Shaping a minibinder for an LPP20 family lipoprotein

Our target is an LPP20 family lipoprotein from Bacteroidota, possibly just one domain of the full protein. The site is mostly helical, with a short stretch of strand and loop at one edge, and it mixes small nonpolar side chains with charged and polar ones.

Here is the target sequence: MKRTTLFILSALLVFAWSCKSPYGSKLKDPFSGNRYESNSRFFRAVGKAQSRDEQIAMKKADVQARASLAGQVETQIKEIADDYFVQTDYEDKNEITGKFQSLTRAVVNTKIGEIRKIGEEKYFNEQEYTVFIAYEIKKKDLYEYLKEHAQNNGQKQNLSAQEKKMINDMLQQQIDQLED

And here is the starting binder, 66 residues long: QELDILNQLDQRLEQFLSEVAYRQQQRRRENGDGEDGDQYFDFDDDEDFEVYQELLQELIRYARQQ

Backbone model:
Amino acid sequence: MKRTTLFILSALLVFAWSCKSPYGSKLKDPFSGNRYESNSRFFRAVGKAQSRDEQIAMKKADVQARASLAGQVETQIKEIADDYFVQTDYEDKNEITGKFQSLTRAVVNTKIGEIRKIGEEKYFNEQEYTVFIAYEIKKKDLYEYLKEHAQNNGQKQNLSAQEKKMINDMLQQQIDQLED
Amino acid sequence: QELDILNQLDQRLEQFLSEVAYRQQQRRRENGDGEDGDQYFDFDDDEDFEVYQELLQELIRYARQQ
């Protein structure tokens, strides 16, 4: 092999190891993969935070994970309500959807401390801690809580008897789909 | 602009948690309890719980926009 050919091959190998794209190396977060992603049965979220204090980094990551999880729940709840009420003749579709979202926030705010942690990783770079925390909620468990809370506490969202029944039927339909 | 919001929320969260941690540490020293056990932040002050809820709601609003 000529020295010129060998030099070209060496340069290609170095280039391949140095950079995979013009935007730099692809970063892989901890807790990537199917176990840490939401699916048909679970809401899942990962929070990330940094601090010079380990305990503060942990608490910030915890708050970030809980906030992300709550956002996913609220988005899904809106989609469920929108899809369900479009098929009805109920006149106040936006109002009942808004009441249901308010009910969901109340449940999430009171139950967020009881969610299941499915991962925690800590890193230290000589200056700061970086913490990742992952949480999950079973969709079935959340929908059962929402049904129960709507019946027992729905007056706080000004739910009528008809609206409580509609929310119950909507959530039961979702639960039945999960059990198939 | 959104980067400024994230930095502001992170700074508020760091400052708030640092104050809570400091007050809890001072209570333990005054009571003679030492530093045993889990340092998980308990919000035993209604104002601290309200601040926590406000910061959480701001983060939830940000997460919805992403």

All the structures and outcomes here are computed, so however reasonable an effect sounds, nobody has measured it.

The binder presents two helices and the loop between them. Its first helix lies by target Ser51, Ile56 and Lys60, its loop by target Gln55 and Lys59, and its second helix runs from target Val63 toward Glu74, Arg105 and Asn109. Replacements are always in the binder, and each candidate is compared with the parent, the best design up to that point.

We begin with Y40Q + L56I, and predicted binding stays about the same. In the binder's loop, Tyr40 only grazes target Lys59 and Asp62, and glutamine makes no lasting contact. In the second helix, Leu56 rests on target Ala67, whereas isoleucine rests on Val63. One small nonpolar contact is traded for another, and we keep the starting design.

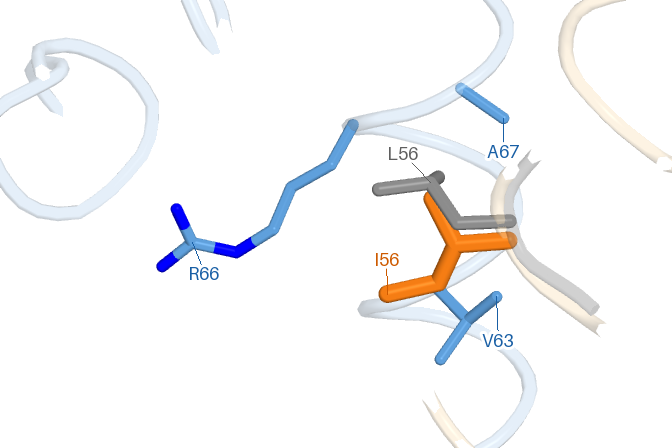
L56I near target Val63, Arg66 and Ala67, with the old side chain in gray, the new one in orange and target residues in blue. Throughout, dashed lines are the polar contacts of just the one model drawn; the discussion ignores those that don't recur across predictions.

With L13M + L17M, the modelled interaction gets weaker. Both leucines belong to the binder's first helix: Leu13 lies against target Lys60 and Val63, and Leu17 against Ile56, Lys59 and Lys60. A lysine has a long hydrocarbon stem, so this surface is greasier than its charge suggests. The methionine version cannot be placed reliably. Perhaps these more flexible side chains fit less snugly, though we cannot tell which one matters.

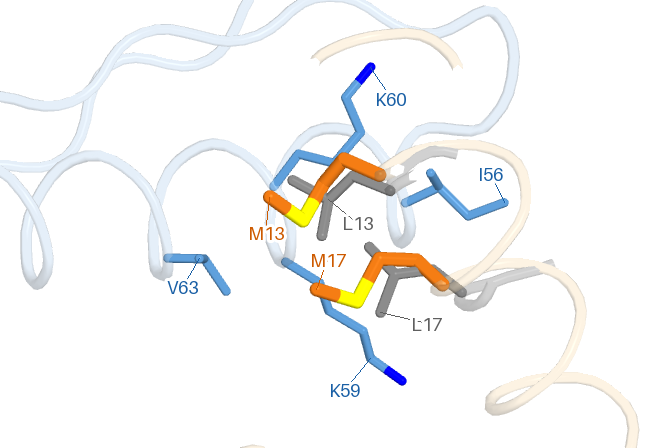
L13M and L17M with target Ile56, Lys59, Lys60 and Val63.

Next comes E14W, which is predicted to bind worse. Binder Glu14, also in the first helix, forms a hydrogen bond with target Ser51 and a salt bridge with Lys60. Tryptophan puts a bulky, uncharged ring in that polar spot, and no trustworthy binding geometry emerges.

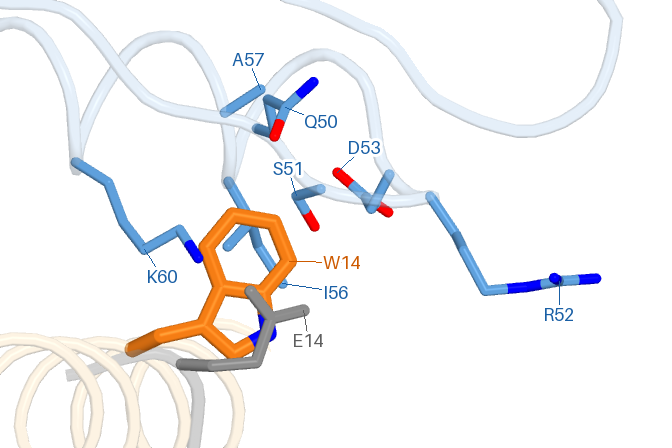
E14W, superimposed on the parent's pose, among target residues including Ser51, Ile56 and Lys60.

E14D also weakens the modelled interaction, and again its placement is uncertain. Aspartate keeps the negative charge but is one carbon shorter, so it may be unable to reach target Ser51 and Lys60 together.

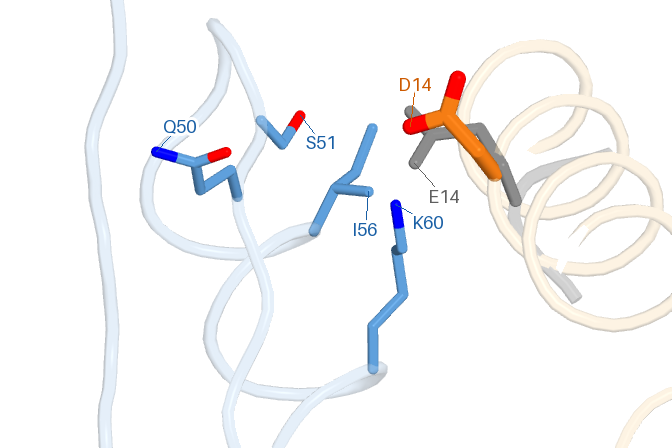
E14D beside target Gln50, Ser51, Ile56 and Lys60.

For E14Q, the prediction is likewise worse binding, with no dependable pose. Glutamine has the length and can form hydrogen bonds, but it cannot make a salt bridge to target Lys60. Together, these three candidates suggest that the position needs both reach and charge. Glu14 stays.

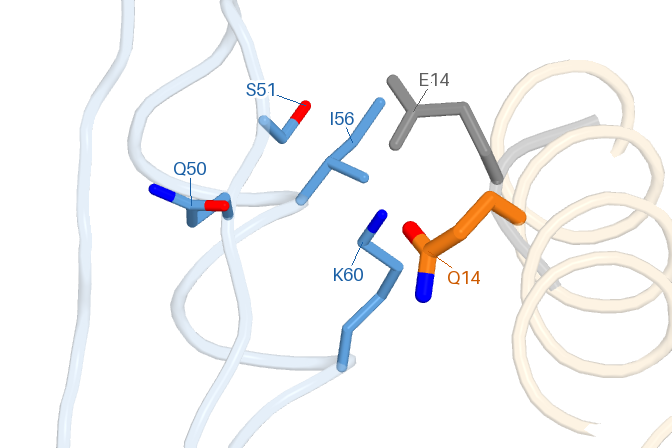
E14Q, overlaid on the parent's pose, with target Gln50, Ser51, Ile56 and Lys60.

F41L + L56G + A63G leaves the modelled interaction essentially unchanged. In the binder's loop, Phe41 only brushes target Gln55, Ile56 and Lys59, while leucine settles against Lys59 and gains a backbone hydrogen bond with it. In the second helix, Gly56 retains only a faint touch on target Ala67 and Val63, and Gly63 gives up alanine's light contact with Ala67 and Ser68.

The pose shifts as well. Binder Phe49 meets target Lys111 and binder Tyr52 bonds to the backbone of target Lys59, but binder Leu13 and Ile60 lose some packing and binder Arg64 loses its salt bridge. Gains and losses seem to cancel, and the parent is retained.

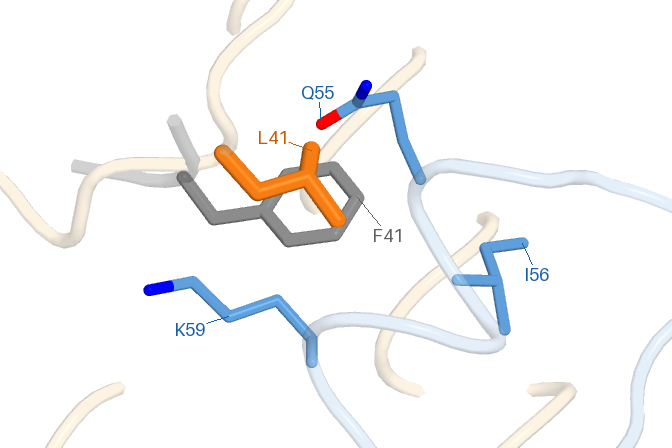
F41L next to target Gln55, Ile56 and Lys59.

Now R64E, which is predicted to bind far worse. Arg64, near the end of the binder's second helix, forms a salt bridge with target Glu74 while sitting close to the positive Arg105. The reversed version finds no convincing pose. Losing the bridge and facing Glu74 with another acid probably costs much more than any attraction to Arg105 returns.

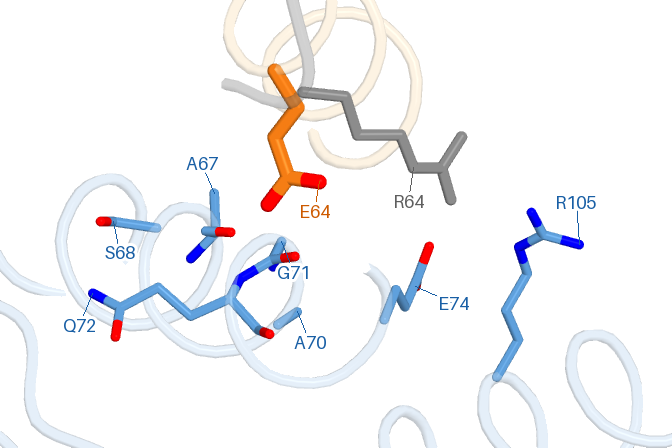
R64E, placed on the parent's pose, near target residues including Gly71, Glu74 and Arg105.

One position earlier, A63R makes the modelled interaction stronger. Binder Ala63 hardly reaches target Ala67 and Ser68. Arginine lies against both and adds a hydrogen bond to target Gln64. Its long stem and polar tip seem well suited to a surface that alanine leaves mostly uncovered. This candidate becomes the parent.

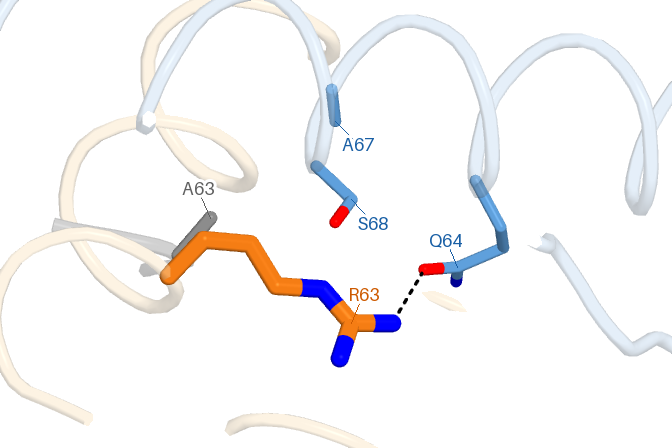
A63R with target Gln64, Ala67 and Ser68.

On that background, A21Q + Q57R + R61D is predicted to bind better. In the binder's first helix, Ala21 has no persistent partner, and glutamine reaches target Ile56. In the second, Gln57 forms hydrogen bonds with target Arg105 and Asn109. Arginine keeps the bond to Asn109 and adds a salt bridge to Glu74, though it now presses against the like-charged Arg105. Binder Arg61 has no regular contact, and aspartate there comes near target Glu74, another like charge.

Binder Phe41 also picks up target Asp62 and Val63. The new contacts presumably outweigh the repulsions, but we cannot credit any single replacement. All three are carried forward.

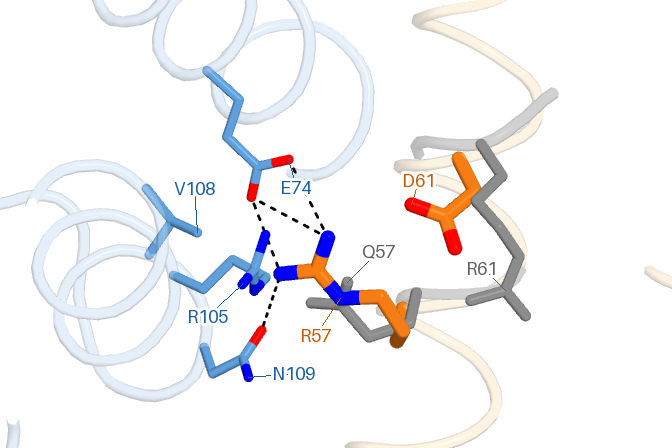
Q57R and R61D near target Glu74, Arg105, Val108 and Asn109.

With Q15A + R57D, the modelled interaction gets stronger again. Neither glutamine nor alanine at binder position 15 holds on to the target. At position 57, aspartate gives up the bridge to target Glu74 and forms one with Arg105, still bonding to Asn109. Elsewhere, binder Asp10 nestles against target Lys60, and binder Phe41 moves from target Asp62 and Val63 to Gln55 and Ile56.

Turning repulsion from Arg105 into attraction is a plausible explanation, although alanine, a good helix former, may contribute too. This is our new parent.

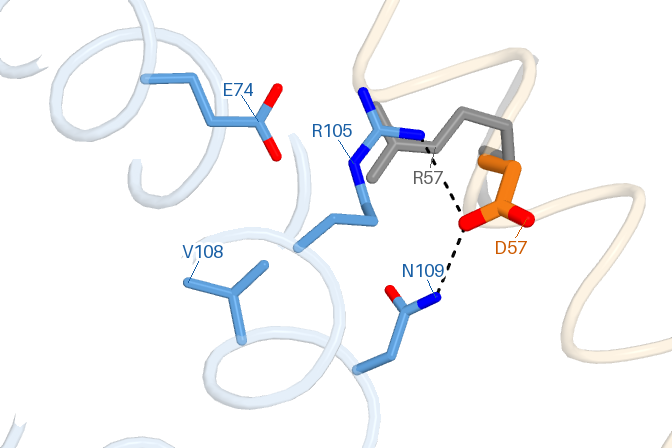
R57D facing target Glu74, Arg105, Val108 and Asn109.

Y40P + L56I is predicted to bind worse. Binder position 40 stays off the target with either residue. Binder Leu56 now touches target Ala67 and Asn109, and isoleucine keeps Asn109 but trades Ala67 for Val63. Binder Tyr52 and Leu59 gain contacts, while binder Asp10 and Glu14 lose their packing against target Lys60, and binder Phe41 leaves target Ile56. The binder may be sitting a little differently, and we keep neither replacement.

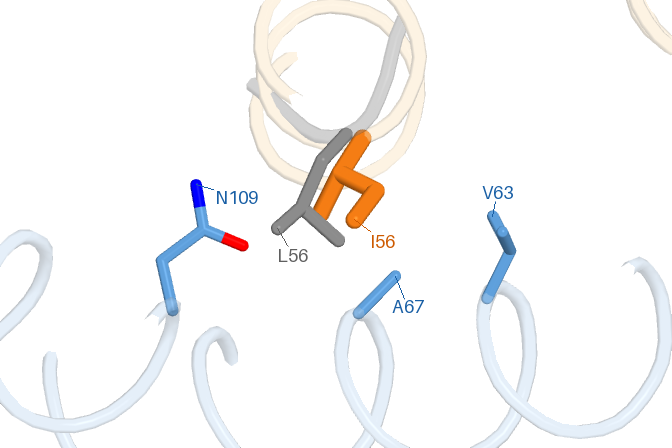
L56I alongside target Val63, Ala67 and Asn109.

Under Q39A + I60T, the modelled interaction weakens. Binder Gln39 has no stable contact in this parent, and alanine merely skims target Gln55. Binder Ile60 covers target Ala67, Ala70 and Arg105, and threonine touches the same residues. The contacts alone do not explain the loss, though a smaller, more polar side chain may cover those alanines less well.

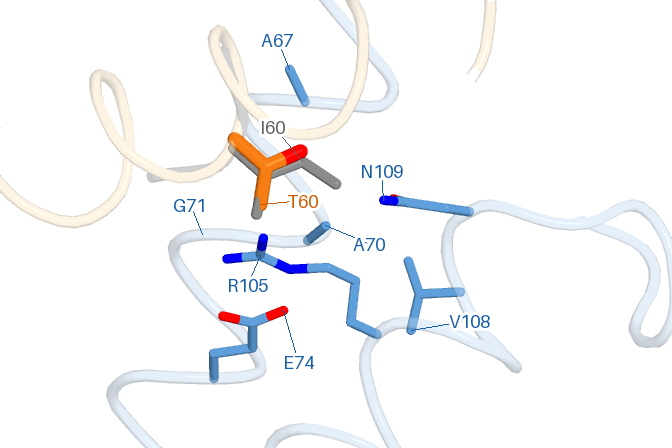
I60T among target residues including Ala67, Ala70 and Arg105.

For R29I + D38H, predicted binding is far worse. Position 29, in the binder's first helix, makes no sustained contact before or after. In the loop, Asp38 is also free of the target, and histidine actually gains a hydrogen bond to target Gln55. These contacts do not account for the drop, and the parent stands.

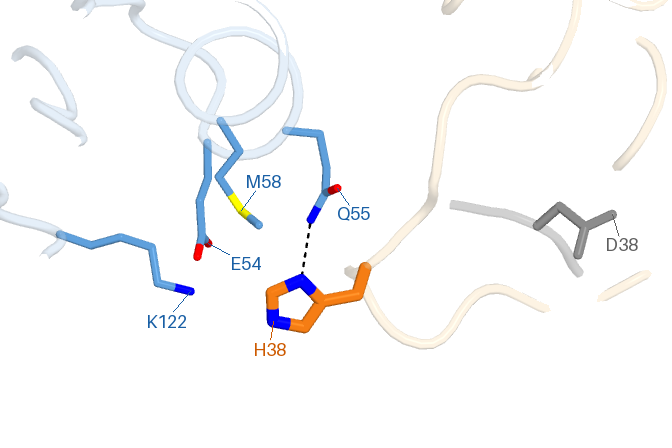
D38H with target Glu54, Gln55, Met58 and Lys122, the parent being overlaid on the candidate's pose.

L17M + Y52E + D57E makes the modelled interaction much weaker. Binder Met17 keeps leucine's contacts with target Ile56 and Lys59 and adds Lys60. In the second helix, Tyr52 lightly touches target Lys59 and Val63; glutamate lies against Val63 and bridges to Lys59, but also approaches the negative Asp62. Binder Glu57 scarcely meets target Arg105 and Asn109, losing aspartate's salt bridge and hydrogen bond.

Binder Leu56 and Leu59 gain some packing and binder Asp10 loses some. The lost bonds at 57 and the repulsion at 52 are both reasonable suspects, and this candidate cannot separate them.

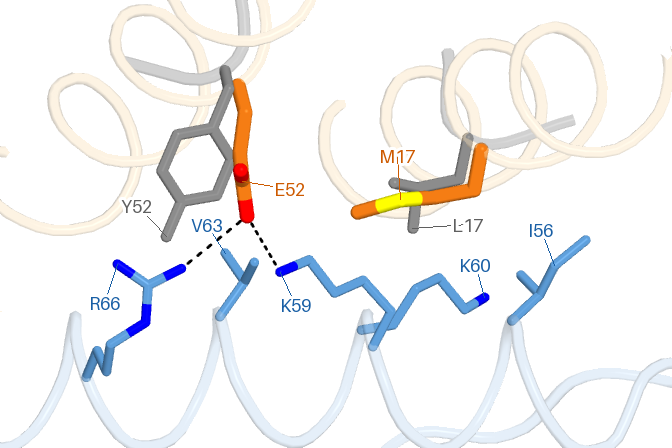
L17M and Y52E near target Ile56, Lys59, Lys60, Val63 and Arg66.

Back in the loop, D38H + F41L is predicted to bind worse. This time binder position 38 engages nothing with either residue. Binder Phe41 spreads across target Gln55, Ile56 and Lys59, whereas leucine ends up at Lys111, on another part of the target. The ring may help hold the loop in place in this parent, though the histidine could share the blame.

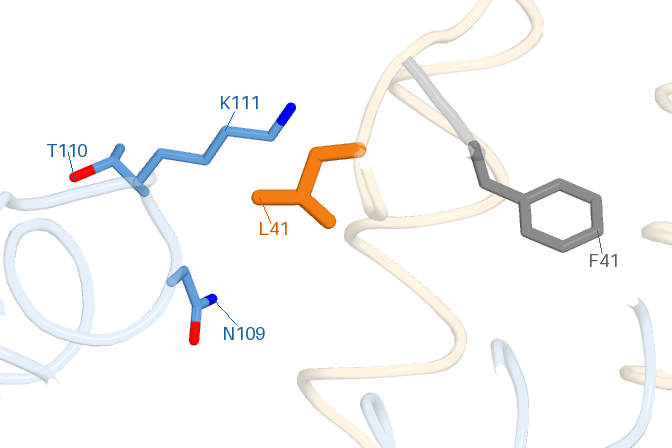
F41L by target Asn109, Thr110 and Lys111, with the parent superimposed on the candidate's pose.

With L56I alone, the modelled interaction gets weaker. Once more, isoleucine exchanges target Ala67 for Val63 and keeps Asn109. Binder Tyr52 bonds to target Asp62 and binder Gln53 to Asn109, but binder Glu14, Phe41 and Phe43 lose packing against target Lys60, Ile56 and Lys59, respectively.

Isoleucine branches closer to the backbone than leucine, which may nudge the binder out of position. The same replacement, paired with Y40Q, is tolerated in the starting design, so its cost seems to depend on the surroundings. We keep Leu56.

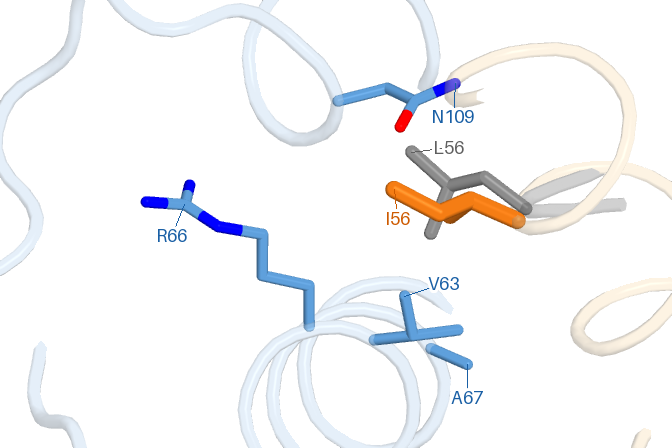
L56I with target Val63, Arg66, Ala67 and Asn109.

Q39M + Y52D is predicted to bind far worse. In the parent, binder Gln39 has no regular partner and binder Tyr52 only grazes target Lys59 and Val63. The candidate cannot be positioned with any certainty. Both candidates with an acid at 52 fare badly, possibly because target Asp62 is nearby, but each carries other replacements.

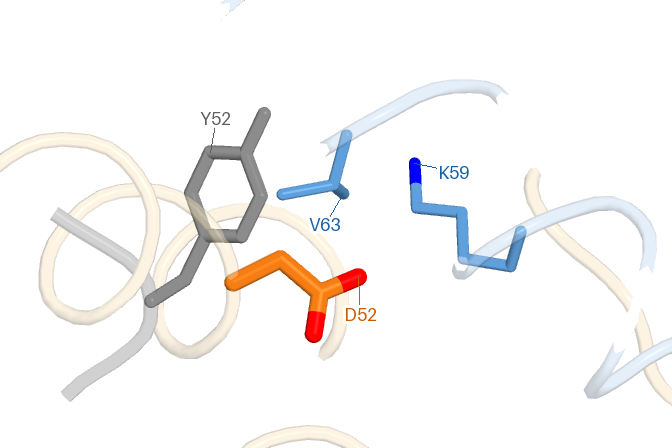
Y52D beside target Lys59 and Val63.

The best design, then, is the one reached with Q15A + R57D. Relative to the start it carries Q15A + A21Q + Q57D + R61D + A63R, and it is predicted to bind far better, with a confidently modelled interface.

Here is its sequence: QELDILNQLDQRLEAFLSEVQYRQQQRRRENGDGEDGDQYFDFDDDEDFEVYQELLDELIDYRRQQ

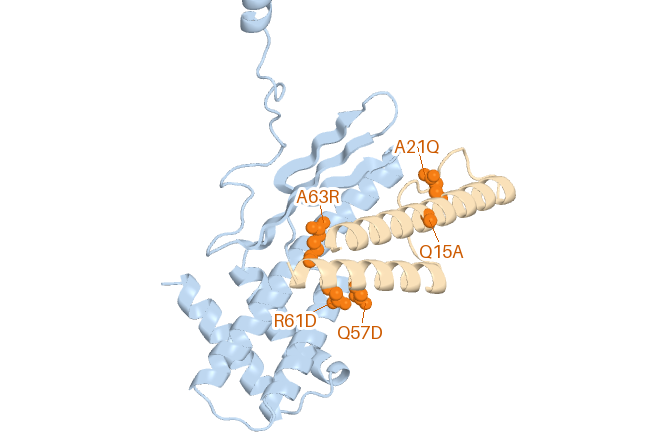
The whole final complex, with the target in pale blue, the binder in pale orange and side chains that differ from the start as orange spheres.

So what does this target want? Along the binder's first helix, the predictions favor a glutamate at 14, with the length and charge to join target Ser51 and Lys60. Around it, Asp10 also pairs with Lys60, Leu13 and Leu17 cover target Ile56, Val63 and the lysine stems, and Gln21 bonds to target Asp53 in the final model. In the loop, Phe41 and Phe43 supply rings that lie against target Lys59.

Along the second helix, the predictions favor nonpolar Leu56 and Ile60 over the target's alanines, and a long arginine at 63 reaching target Gln64. Charges are best matched to their individual partners: binder Arg64 with target Glu74, and the short Asp57 with target Arg105 and Asn109. Binder Asp61 also pairs with Arg105 in the final model.

The clearest things to avoid, by these predictions, are reversing the charge at 64, shortening, neutralizing or enlarging Glu14, and putting isoleucine at 56 in the improved design. Acids at 52, glutamate at 57, threonine at 60, histidine at 38 and methionines at 13 and 17 also call for caution, although each is seen only in combination with other replacements.